# Redesigning a Helical Minibinder Against a Rhodanese-like Domain

The target is a rhodanese-like domain-containing protein from a Candidatus Competibacteraceae bacterium.

Target sequence: MSLRKIAIAVGLLLTAVAGAEPVQDIDNTQLQDLIAAGVPVIDVRTAGEWQQTGIIAGSHLMTFFDEQGKYDAQGWLQALQRIAQPDQPVALICATGGRTKAIGQFLNTQVGYQQVYNVGEGIYAWMKAGHEVVPVE

Starting minibinder: MEEEIERFRKRLKRLVKRLVKAKREKDEKEMIKAYAEIARLIGQYVGDVGIVFDMLDAGIKKGLKADEIANAIFKVFEKELRKRLQ

Folding the sequences together gives this model.
């Protein structure tokens, strides 16, 4: 096995072992793996944003900040808990990863979610890499 | 009118500084509040605040100062702000 393959394998093993980090930034490949594993993906953007770009097929459309910047964190949490309990994994996506970093940290520190995956570059990087989006219905 | 524009610009700068500080301190409650207040301030003049969130995040990732980020956002929406204040 080449040194490059050993370094990749060790890096993946260390990430899995160090996967005690409750909020992790992930890339598009990791997101694909999570989707394949059945991890729910929560798209926290506005309806206008979904209509502009489309969505990742099967994602749960759950606006956190509405088009005027209002939010209801408790109502949003109640909706989330019907999809993923705090002991279950959840992936969060927005346009560029900033909103979902803040929301993910809130889920961990204030609610106790232990496996929050933030799509660190958001849906724009997903689309730029050539991955599919579907229209909202 | 120019006084109202300057008051708006100063408030935007204060809120972006609040967001940058909250992110540096990993204060997620303050990050959420700051995102919301910036979006509420701008959302009165735009139909969807998504572009505001994008500009905030991109500027922070590039290491721009809060004032630079706020000025860039202000420039994008200044025309709509002036229209709405007339």
């Amino acid at each position: 096995m080449s040194l490059r393959k050993i370094a990749i394998a060790v890096g993946l093993l260390l990430t899995a072992v160090a996967g005690a980090e409750p909020v992790q930034d992930i890339d598009n490949t990791q997101l694909q793996d999570l989707i394949a594993a059945g991890v729910p993906v929560i798209d926290v953007r506005t309806a206008g944003e979904w209509q502009q770009t489309g969505i990742i097929a099967g994602s749960h459309l759950m606006t956190f900040f509405d088009e005027q910047g209002k939010y209801d964190a408790q109502g949003w949490l109640q909706a989330l808990q019907r999809i993923a309990q705090p002991d279950q994994p959840v992936a969060l996506i927005c346009a560029t990863g900033g909103r979902t970093k803040a929301i993910g940290q809130f889920l961990n520190t204030q609610v106790g979610y232990q496996q929050v995956y933030n799509v660190g570059e958001g849906i724009y990087a997903w689309m730029k890499a050539g991955h599919e989006v579907v229209p909202v219905e | 009118m120019e006084e109202e524009i300057e008051r708006f610009r100063k408030r935007l700068k204060r809120l972006v500084k609040r967001l940058v500080k909250a992110k540096r301190e990993k204060d997620e409650k303050e990050m959420i509040k700051a995102y919301a207040e910036i979006a509420r301030l701008i959302g009165q003049y735009v139909g969807d605040v998504g572009i505001v969130f994008d500009m905030l995040d991109a500027g922070i990732k590039k290491g721009l100062k809060a004032d630079e980020i706020a000025n860039a956002i202000f420039k994008v929406f200044e025309k709509e702000l002036r229209k709405r204040l007339q």

Every structure and every binding outcome below was computed; none was measured.

The site on the target combines a greasy patch with polar loops. Phe64, Phe65, Tyr71, Ala102 and Phe106 form the patch. Around it lie the loop from Ala95 to Gly98, the neighbouring Arg99, and several acidic residues, including Glu49, Glu67 and Glu121.

The binder meets this surface with helices 2 and 3 and the loop between them. In the starting model, helix 2 placed Ile32, Tyr35 and Ala36 over the patch, while Glu28 and Lys29 reached Thr109 and Gln110. On helix 3, Phe53 packed on Phe65 and Arg99, Asp57 hydrogen-bonded to Thr96, and Lys61 formed a salt bridge with Glu121.

Each round changed the baseline, meaning the best design so far. A variant became the new baseline only if it was predicted to be better.

## 1. K33G and A36M

Both mutations were on binder helix 2. Lys33 only grazed target Tyr71, whereas Ala36 packed against Phe65 and Tyr71. The double mutant was predicted to bind far more weakly, and the baseline was kept. The model could not place it reliably, so there were no new contacts to read. Methionine is much larger than alanine and may have crowded the two aromatics, but glycine can also loosen a helix, and this round cannot separate the two.

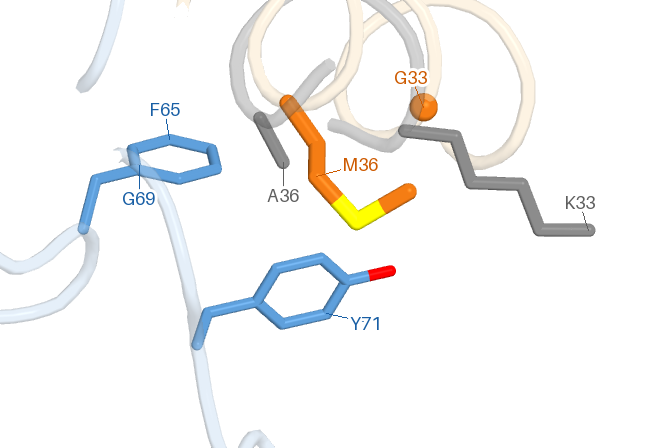
Close-up of A36M and K33G near target Phe65, Gly69 and Tyr71, with the old side chains in gray, the new ones in orange and the target in blue. Each close-up shows one of several predicted models, with close polar atoms joined by dashes; a bond that most other predictions lack is treated as absent in the text.

## 2. E28R and F53W

Glu28, near the start of helix 2, packed on target Gln105, Phe106 and Thr109 and hydrogen-bonded to Thr109 and Gln110. Phe53, on helix 3, packed on Phe65 and Arg99. Together the mutations were predicted to be strongly deleterious, so the baseline stood. No dependable docked arrangement emerged. Both new side chains are bulkier than the old ones, so crowding is a plausible cause, though the blame cannot be divided.

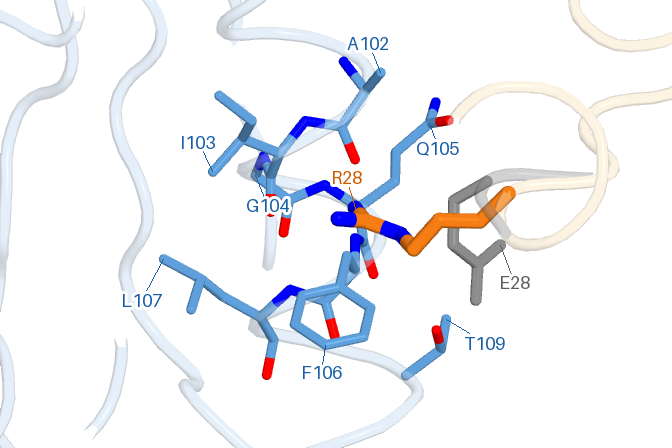
Close-up of E28R, laid onto the earlier design's pose, with target Gln105, Phe106 and Thr109 among the residues drawn.

## 3. G50K

Gly50 sat near the start of helix 3, just brushing target Glu49. Lysine brought a positive charge towards that acidic residue, which looks attractive on paper. Even so, this single mutation was predicted to weaken binding greatly, and the baseline did not change. The variant had no trustworthy pose. The likely problem was size: a long side chain had to fit where there had been none.

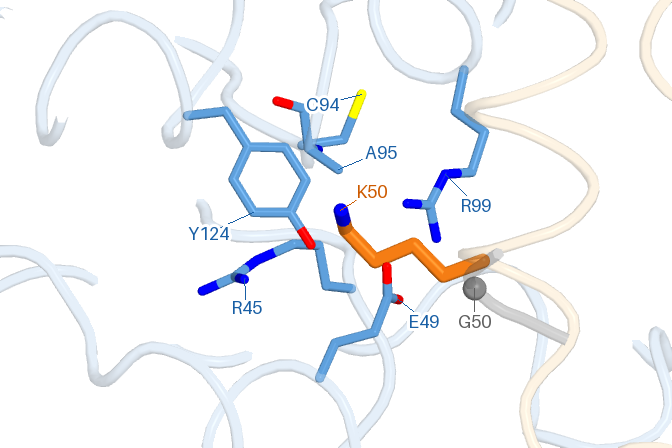
Close-up of G50K, laid onto the earlier design's pose, with target Glu49, Arg99 and Tyr124 among the residues drawn.

## 4. Y35Q and A36I

These neighbours on helix 2 both faced the patch. Tyr35 packed on target Phe65, Gly98 and Arg99, and its side chain hydrogen-bonded to the backbone of Gly98. Ala36 lay against Phe65 and Tyr71. The modelled interaction became far weaker, and the pair was dropped. Its binding position could not be modelled with confidence. Glutamine is polar but lacks tyrosine's aromatic ring, while isoleucine adds bulk; either change could have done the harm.

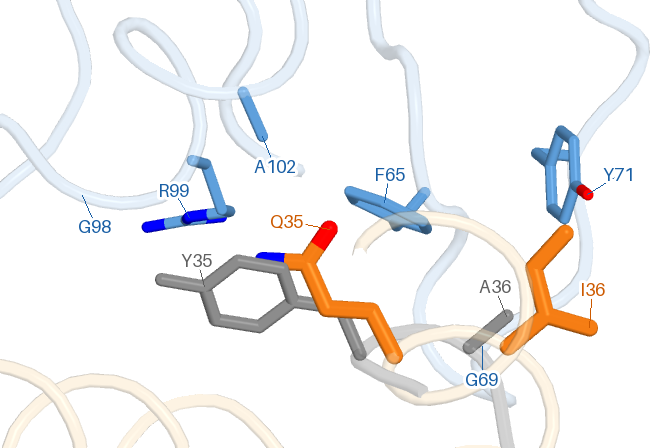
Close-up of Y35Q and A36I, laid onto the earlier design's pose, with target Phe65, Tyr71, Gly98 and Arg99 among the residues drawn.

## 5. A36L

Here Ala36 was changed alone, from a small side chain packed on target Phe65 and Tyr71 to a larger greasy one. The variant was predicted to bind far more weakly, leaving the baseline in place. Again the model gave no reliable placement. Since leucine suits a hydrophobic surface, polarity is an unlikely culprit; the space beside the two aromatics was probably too tight.

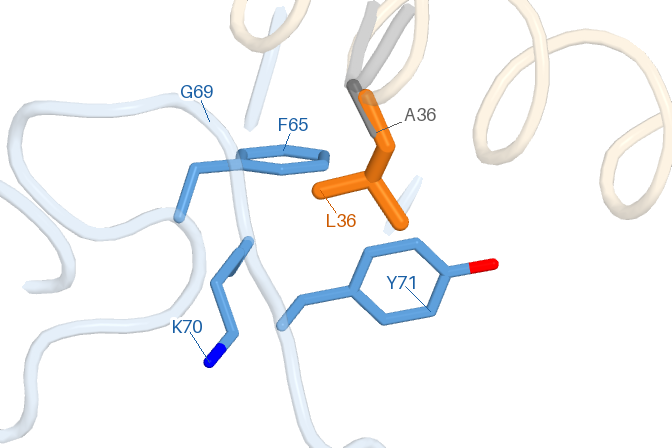
Close-up of A36L, laid onto the earlier design's pose, near target Phe65, Gly69, Lys70 and Tyr71.

## 6. I32W and D57N

Ile32, on helix 2, touched the whole greasy patch: target Phe64, Phe65, Tyr71, Ala102 and Phe106. Asp57, on helix 3, hydrogen-bonded to Thr96 and to the backbone of Gly98. The combination was predicted to be severely deleterious and was not carried forward. The model did not settle on a credible complex. Tryptophan may have been too large for the patch, but asparagine also removed a negative charge, so the cause stays open.

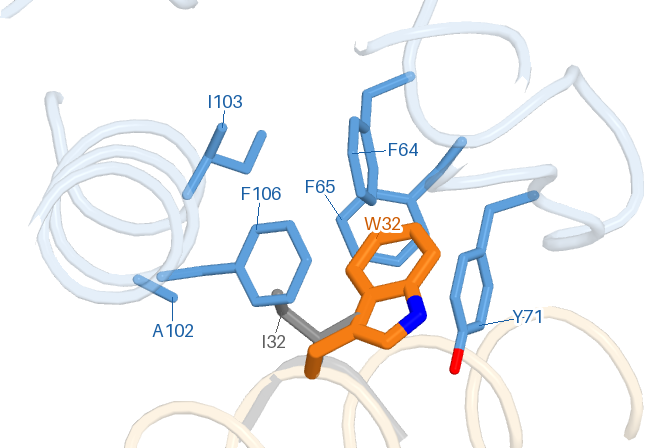
Close-up of I32W, laid onto the earlier design's pose, with target Phe64, Phe65, Tyr71, Ala102 and Phe106 among the residues drawn.

## 7. I32S

The same isoleucine, at the centre of the greasy patch, was now replaced by small, polar serine, with nothing else altered. Predicted binding was far weaker, and the baseline remained. No firm pose was found. The inference is simple: serine offers little hydrophobic surface to a cluster made mostly of aromatic residues.

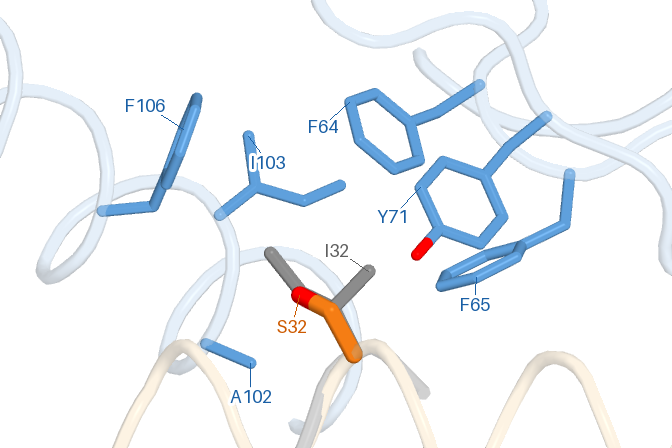
Close-up of I32S, laid onto the earlier design's pose, with target Phe64, Phe65, Tyr71, Ala102 and Phe106 among the residues drawn.

## 8. Y35D and V49T

Tyr35 again lost its ring, this time to aspartate. It had packed on target Phe65, Gly98 and Arg99 and bonded to the backbone of Gly98. Val49, at the start of helix 3, packed on Glu67. The pair was predicted to bind far more weakly, so the baseline held. The complex could not be modelled reliably. Aspartate could in principle attract Arg99, but it cannot replace an aromatic surface against Phe65; that may be the reason, though V49T was not tested separately.

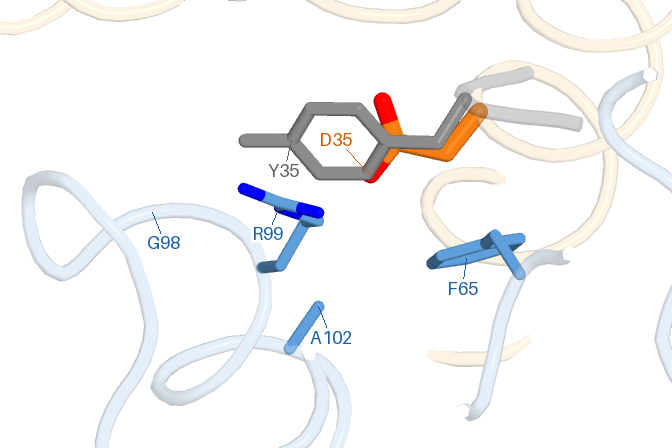
Close-up of Y35D, laid onto the earlier design's pose, near target Phe65, Gly98, Arg99 and Ala102.

## 9. A39G

Ala39, on helix 2, made only slight contact with target Gln68 and Gly69. Cutting it back to glycine was predicted to tighten binding, and A39G became part of the new baseline. Gly39 itself touched the target no more than alanine had. Nearby, however, the backbones of Gln44 and Val49 gained hydrogen bonds to Gln68 and Glu67, while Asp48 and Asp57 lost bonds to the backbones of Glu49 and Gly98. Removing a methyl group may have let the chains settle slightly differently.

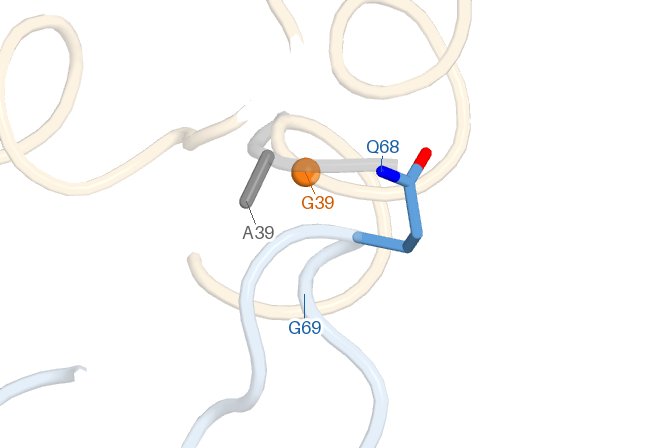
Close-up of A39G near target Gln68 and Gly69.

## 10. K29R and M31A

Both residues were on helix 2, with Lys29 packed on target Gln110 and Met31 on Ala102. The result was predicted to be neutral, and the baseline was retained. Arg29 made no steady contact, and Ala31 merely skimmed Ala102, but Glu28 now packed on Ala102. That new contact may have offset the lost ones.

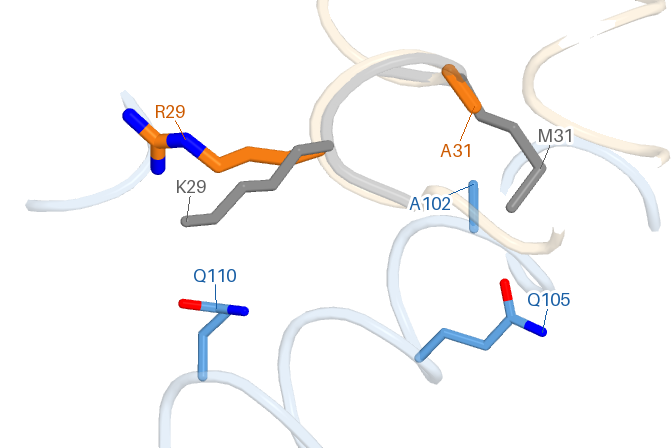
Close-up of M31A and K29R near target Ala102, Gln105 and Gln110.

## 11. R40K

Arg40, on helix 2, met target Gln68 through a hydrogen bond between the two backbones. Swapping it for lysine made no real difference to predicted binding, so the baseline did not move. The backbone bond was still there. This makes sense, as the mutation kept the positive charge and the contact did not depend on the side chain.

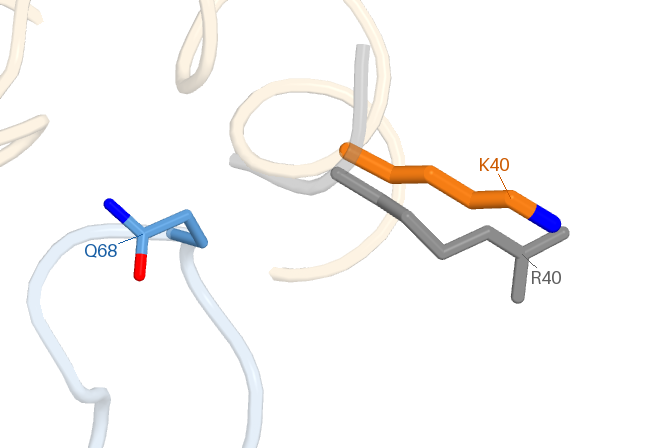
Close-up of R40K near target Gln68.

## 12. K26E and R40K

R40K returned, joined by K26E in the loop before helix 2, where Lys26 lightly touched target Gln105. The pair was predicted to be beneficial, and both mutations entered the baseline. Glu26 touched Gln105 as lightly as before, Lys40 kept its backbone bond to Gln68, and Asp54 newly packed on Thr96. Because R40K alone had been neutral, the gain seems to need K26E, by itself or in combination. The contacts do not explain how the charge reversal helped.

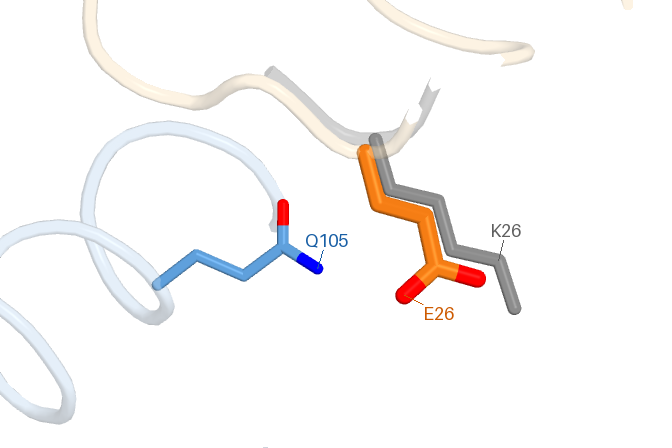
Close-up of K26E near target Gln105.

## 13. E28P and A58I

Glu28 packed on target Gln105 and Phe106 and hydrogen-bonded to Thr109 and Gln110. Ala58, on helix 3, had no steady contact. With both changed, the modelled interaction got stronger, and the pair joined the baseline. Pro28 still packed on Gln105 and Phe106 but gave up the hydrogen bonds. Ile58 reached Thr96, and Lys29 now packed on Phe106. Added hydrophobic contact may have outweighed the lost polar ones; the two mutations' shares are unknown.

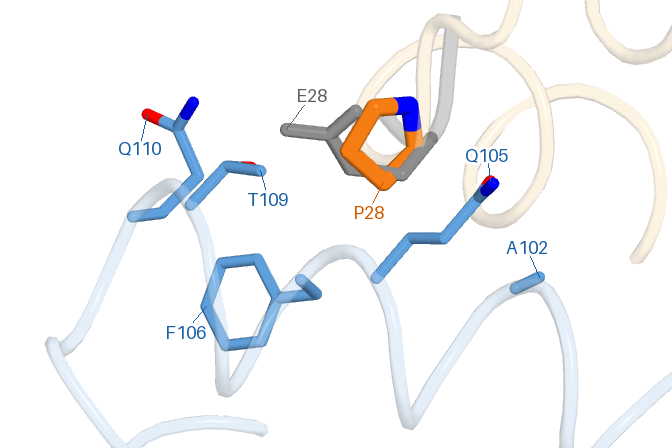
Close-up of E28P near target Ala102, Gln105, Phe106, Thr109 and Gln110.

## 14. A36S and G50S

Ala36 packed on target Tyr71, and Gly50 lightly touched Glu49 and Arg99. Two serines in their place were predicted to be neutral, so the baseline was unchanged. Ser36 packed on Phe65 and Tyr71 and bonded to the backbone of Gly69, while Ser50 bonded to Thr46. Against this, Asp48 lost its contacts with Thr46, and Lys29 no longer packed on Phe106. Gains and losses may simply have cancelled.

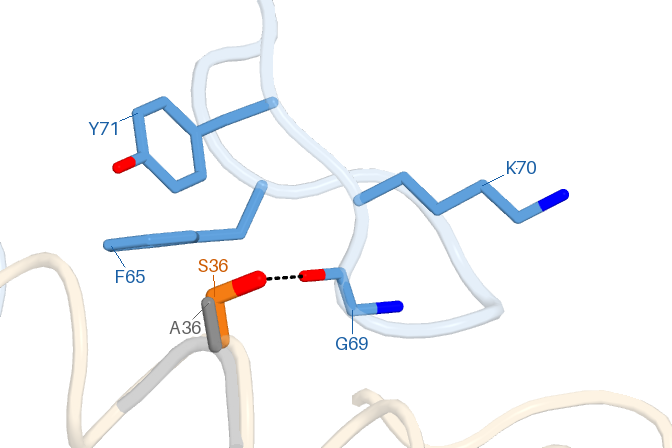
Close-up of A36S near target Phe65, Gly69, Lys70 and Tyr71.

## 15. K33E and G50S

G50S was tried again, now with a charge reversal at Lys33, which barely met target Tyr71. Predicted binding stayed about level, and neither mutation was adopted. Glu33 touched Tyr71 just as faintly, and Ser50 packed on Glu49. Lys29 lost its packing on Phe106. A residue with so little contact would be expected to matter little.

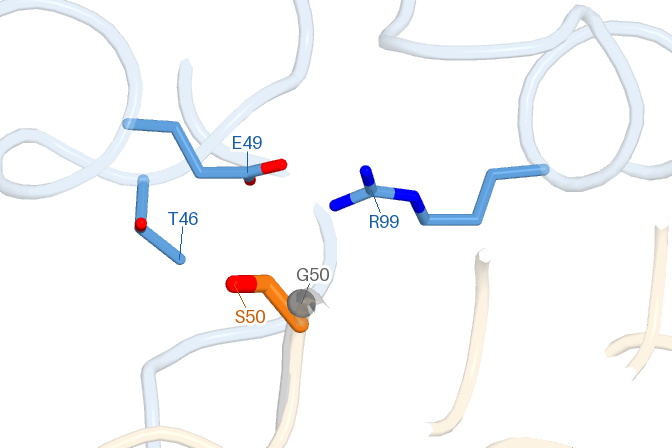
Close-up of G50S near target Thr46, Glu49 and Arg99.

## 16. G47M and D54H

Gly47, in the loop between helices 2 and 3, made a backbone hydrogen bond to target Gln68. Asp54, on helix 3, packed on Thr96 and formed a salt bridge with Arg99, although it also sat near like-charged Glu49. The double mutant was predicted to bind more weakly, and the baseline was kept. Met47 lost the backbone bond; His54 packed on Thr96 and Tyr124 without the salt bridge. Losing the negative charge opposite Arg99 may have contributed, but the two effects cannot be separated.

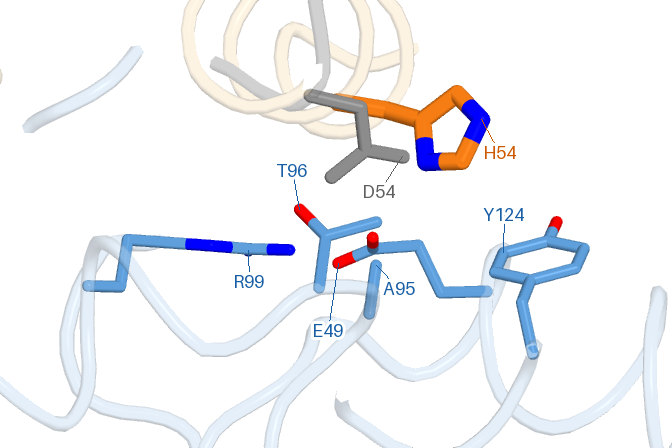
Close-up of D54H near target Glu49, Ala95, Thr96, Arg99 and Tyr124.

## 17. F77W

Phe77, on helix 4, had no steady contact with the target. Replacing it with tryptophan, another large aromatic, was predicted to be neutral, and the baseline stood. Trp77 did not reach the target either. Elsewhere, Lys29 lost its packing on Phe106 and Lys61 its salt bridge with Glu121. A position this far from the interface would be expected to have little direct effect.

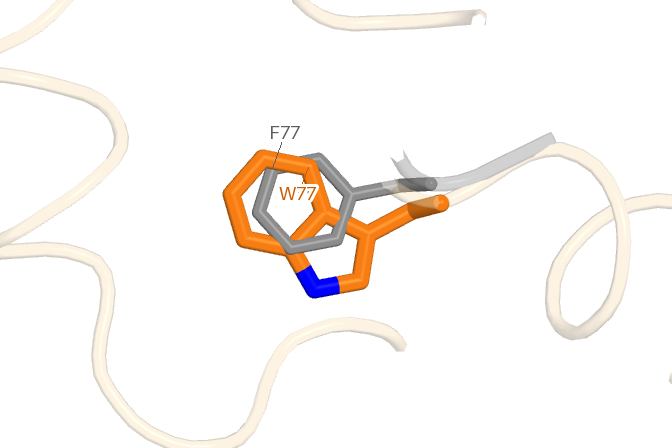
Close-up of F77W, with no target residue close enough to be drawn.

## The final design

The best design was the baseline set in round 13, carrying K26E, E28P, A39G, R40K and A58I. It was predicted to bind far more tightly than the start, with a confidently modelled interface.

Final sequence: MEEEIERFRKRLKRLVKRLVKAKREEDPKEMIKAYAEIGKLIGQYVGDVGIVFDMLDIGIKKGLKADEIANAIFKVFEKELRKRLQ

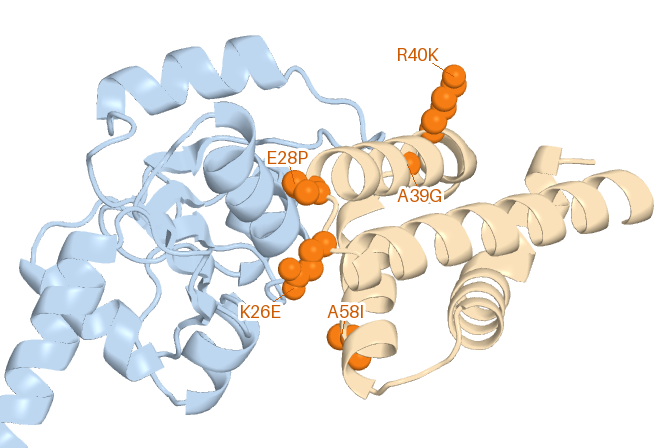
The whole final complex, with the target in pale blue, the binder in pale orange and the side chains that differ from the start as orange spheres.

## What this target wants from a binder

The predictions favor a hydrophobic centre on helix 2. Position 32 needs a greasy side chain against Phe64, Phe65, Tyr71, Ala102 and Phe106: serine alone was strongly deleterious, while tryptophan failed only alongside D57N. Position 36 should stay small. Leucine failed alone, methionine and isoleucine failed in pairs, and serine was tolerated. Tyrosine looks best at 35, although both of its replacements were tested with a partner.

Close to the loops, small residues are favored. Glycine helped at 39, and position 50 accepted serine within neutral pairs but not lysine. Glycine at 47 and aspartate at 54 appear worth keeping, with the doubt that they were changed together. Phenylalanine at 53 is also the cautious choice, since tryptophan was tried only with E28R.

At the edges, proline at 28 and isoleucine at 58 were favored as a pair, and glutamate at 26 alongside lysine at 40. Asp48, Asp57 and Lys61 supply polar contacts to Thr46, Thr96 and Glu121 in the final model; they are sensible to keep, but no round tested any of them alone.

Above all, the predictions advise against bulk beside Phe65 and Tyr71, polar replacements at the centre of the patch, and a long side chain at position 50, even one whose charge seems to suit Glu49.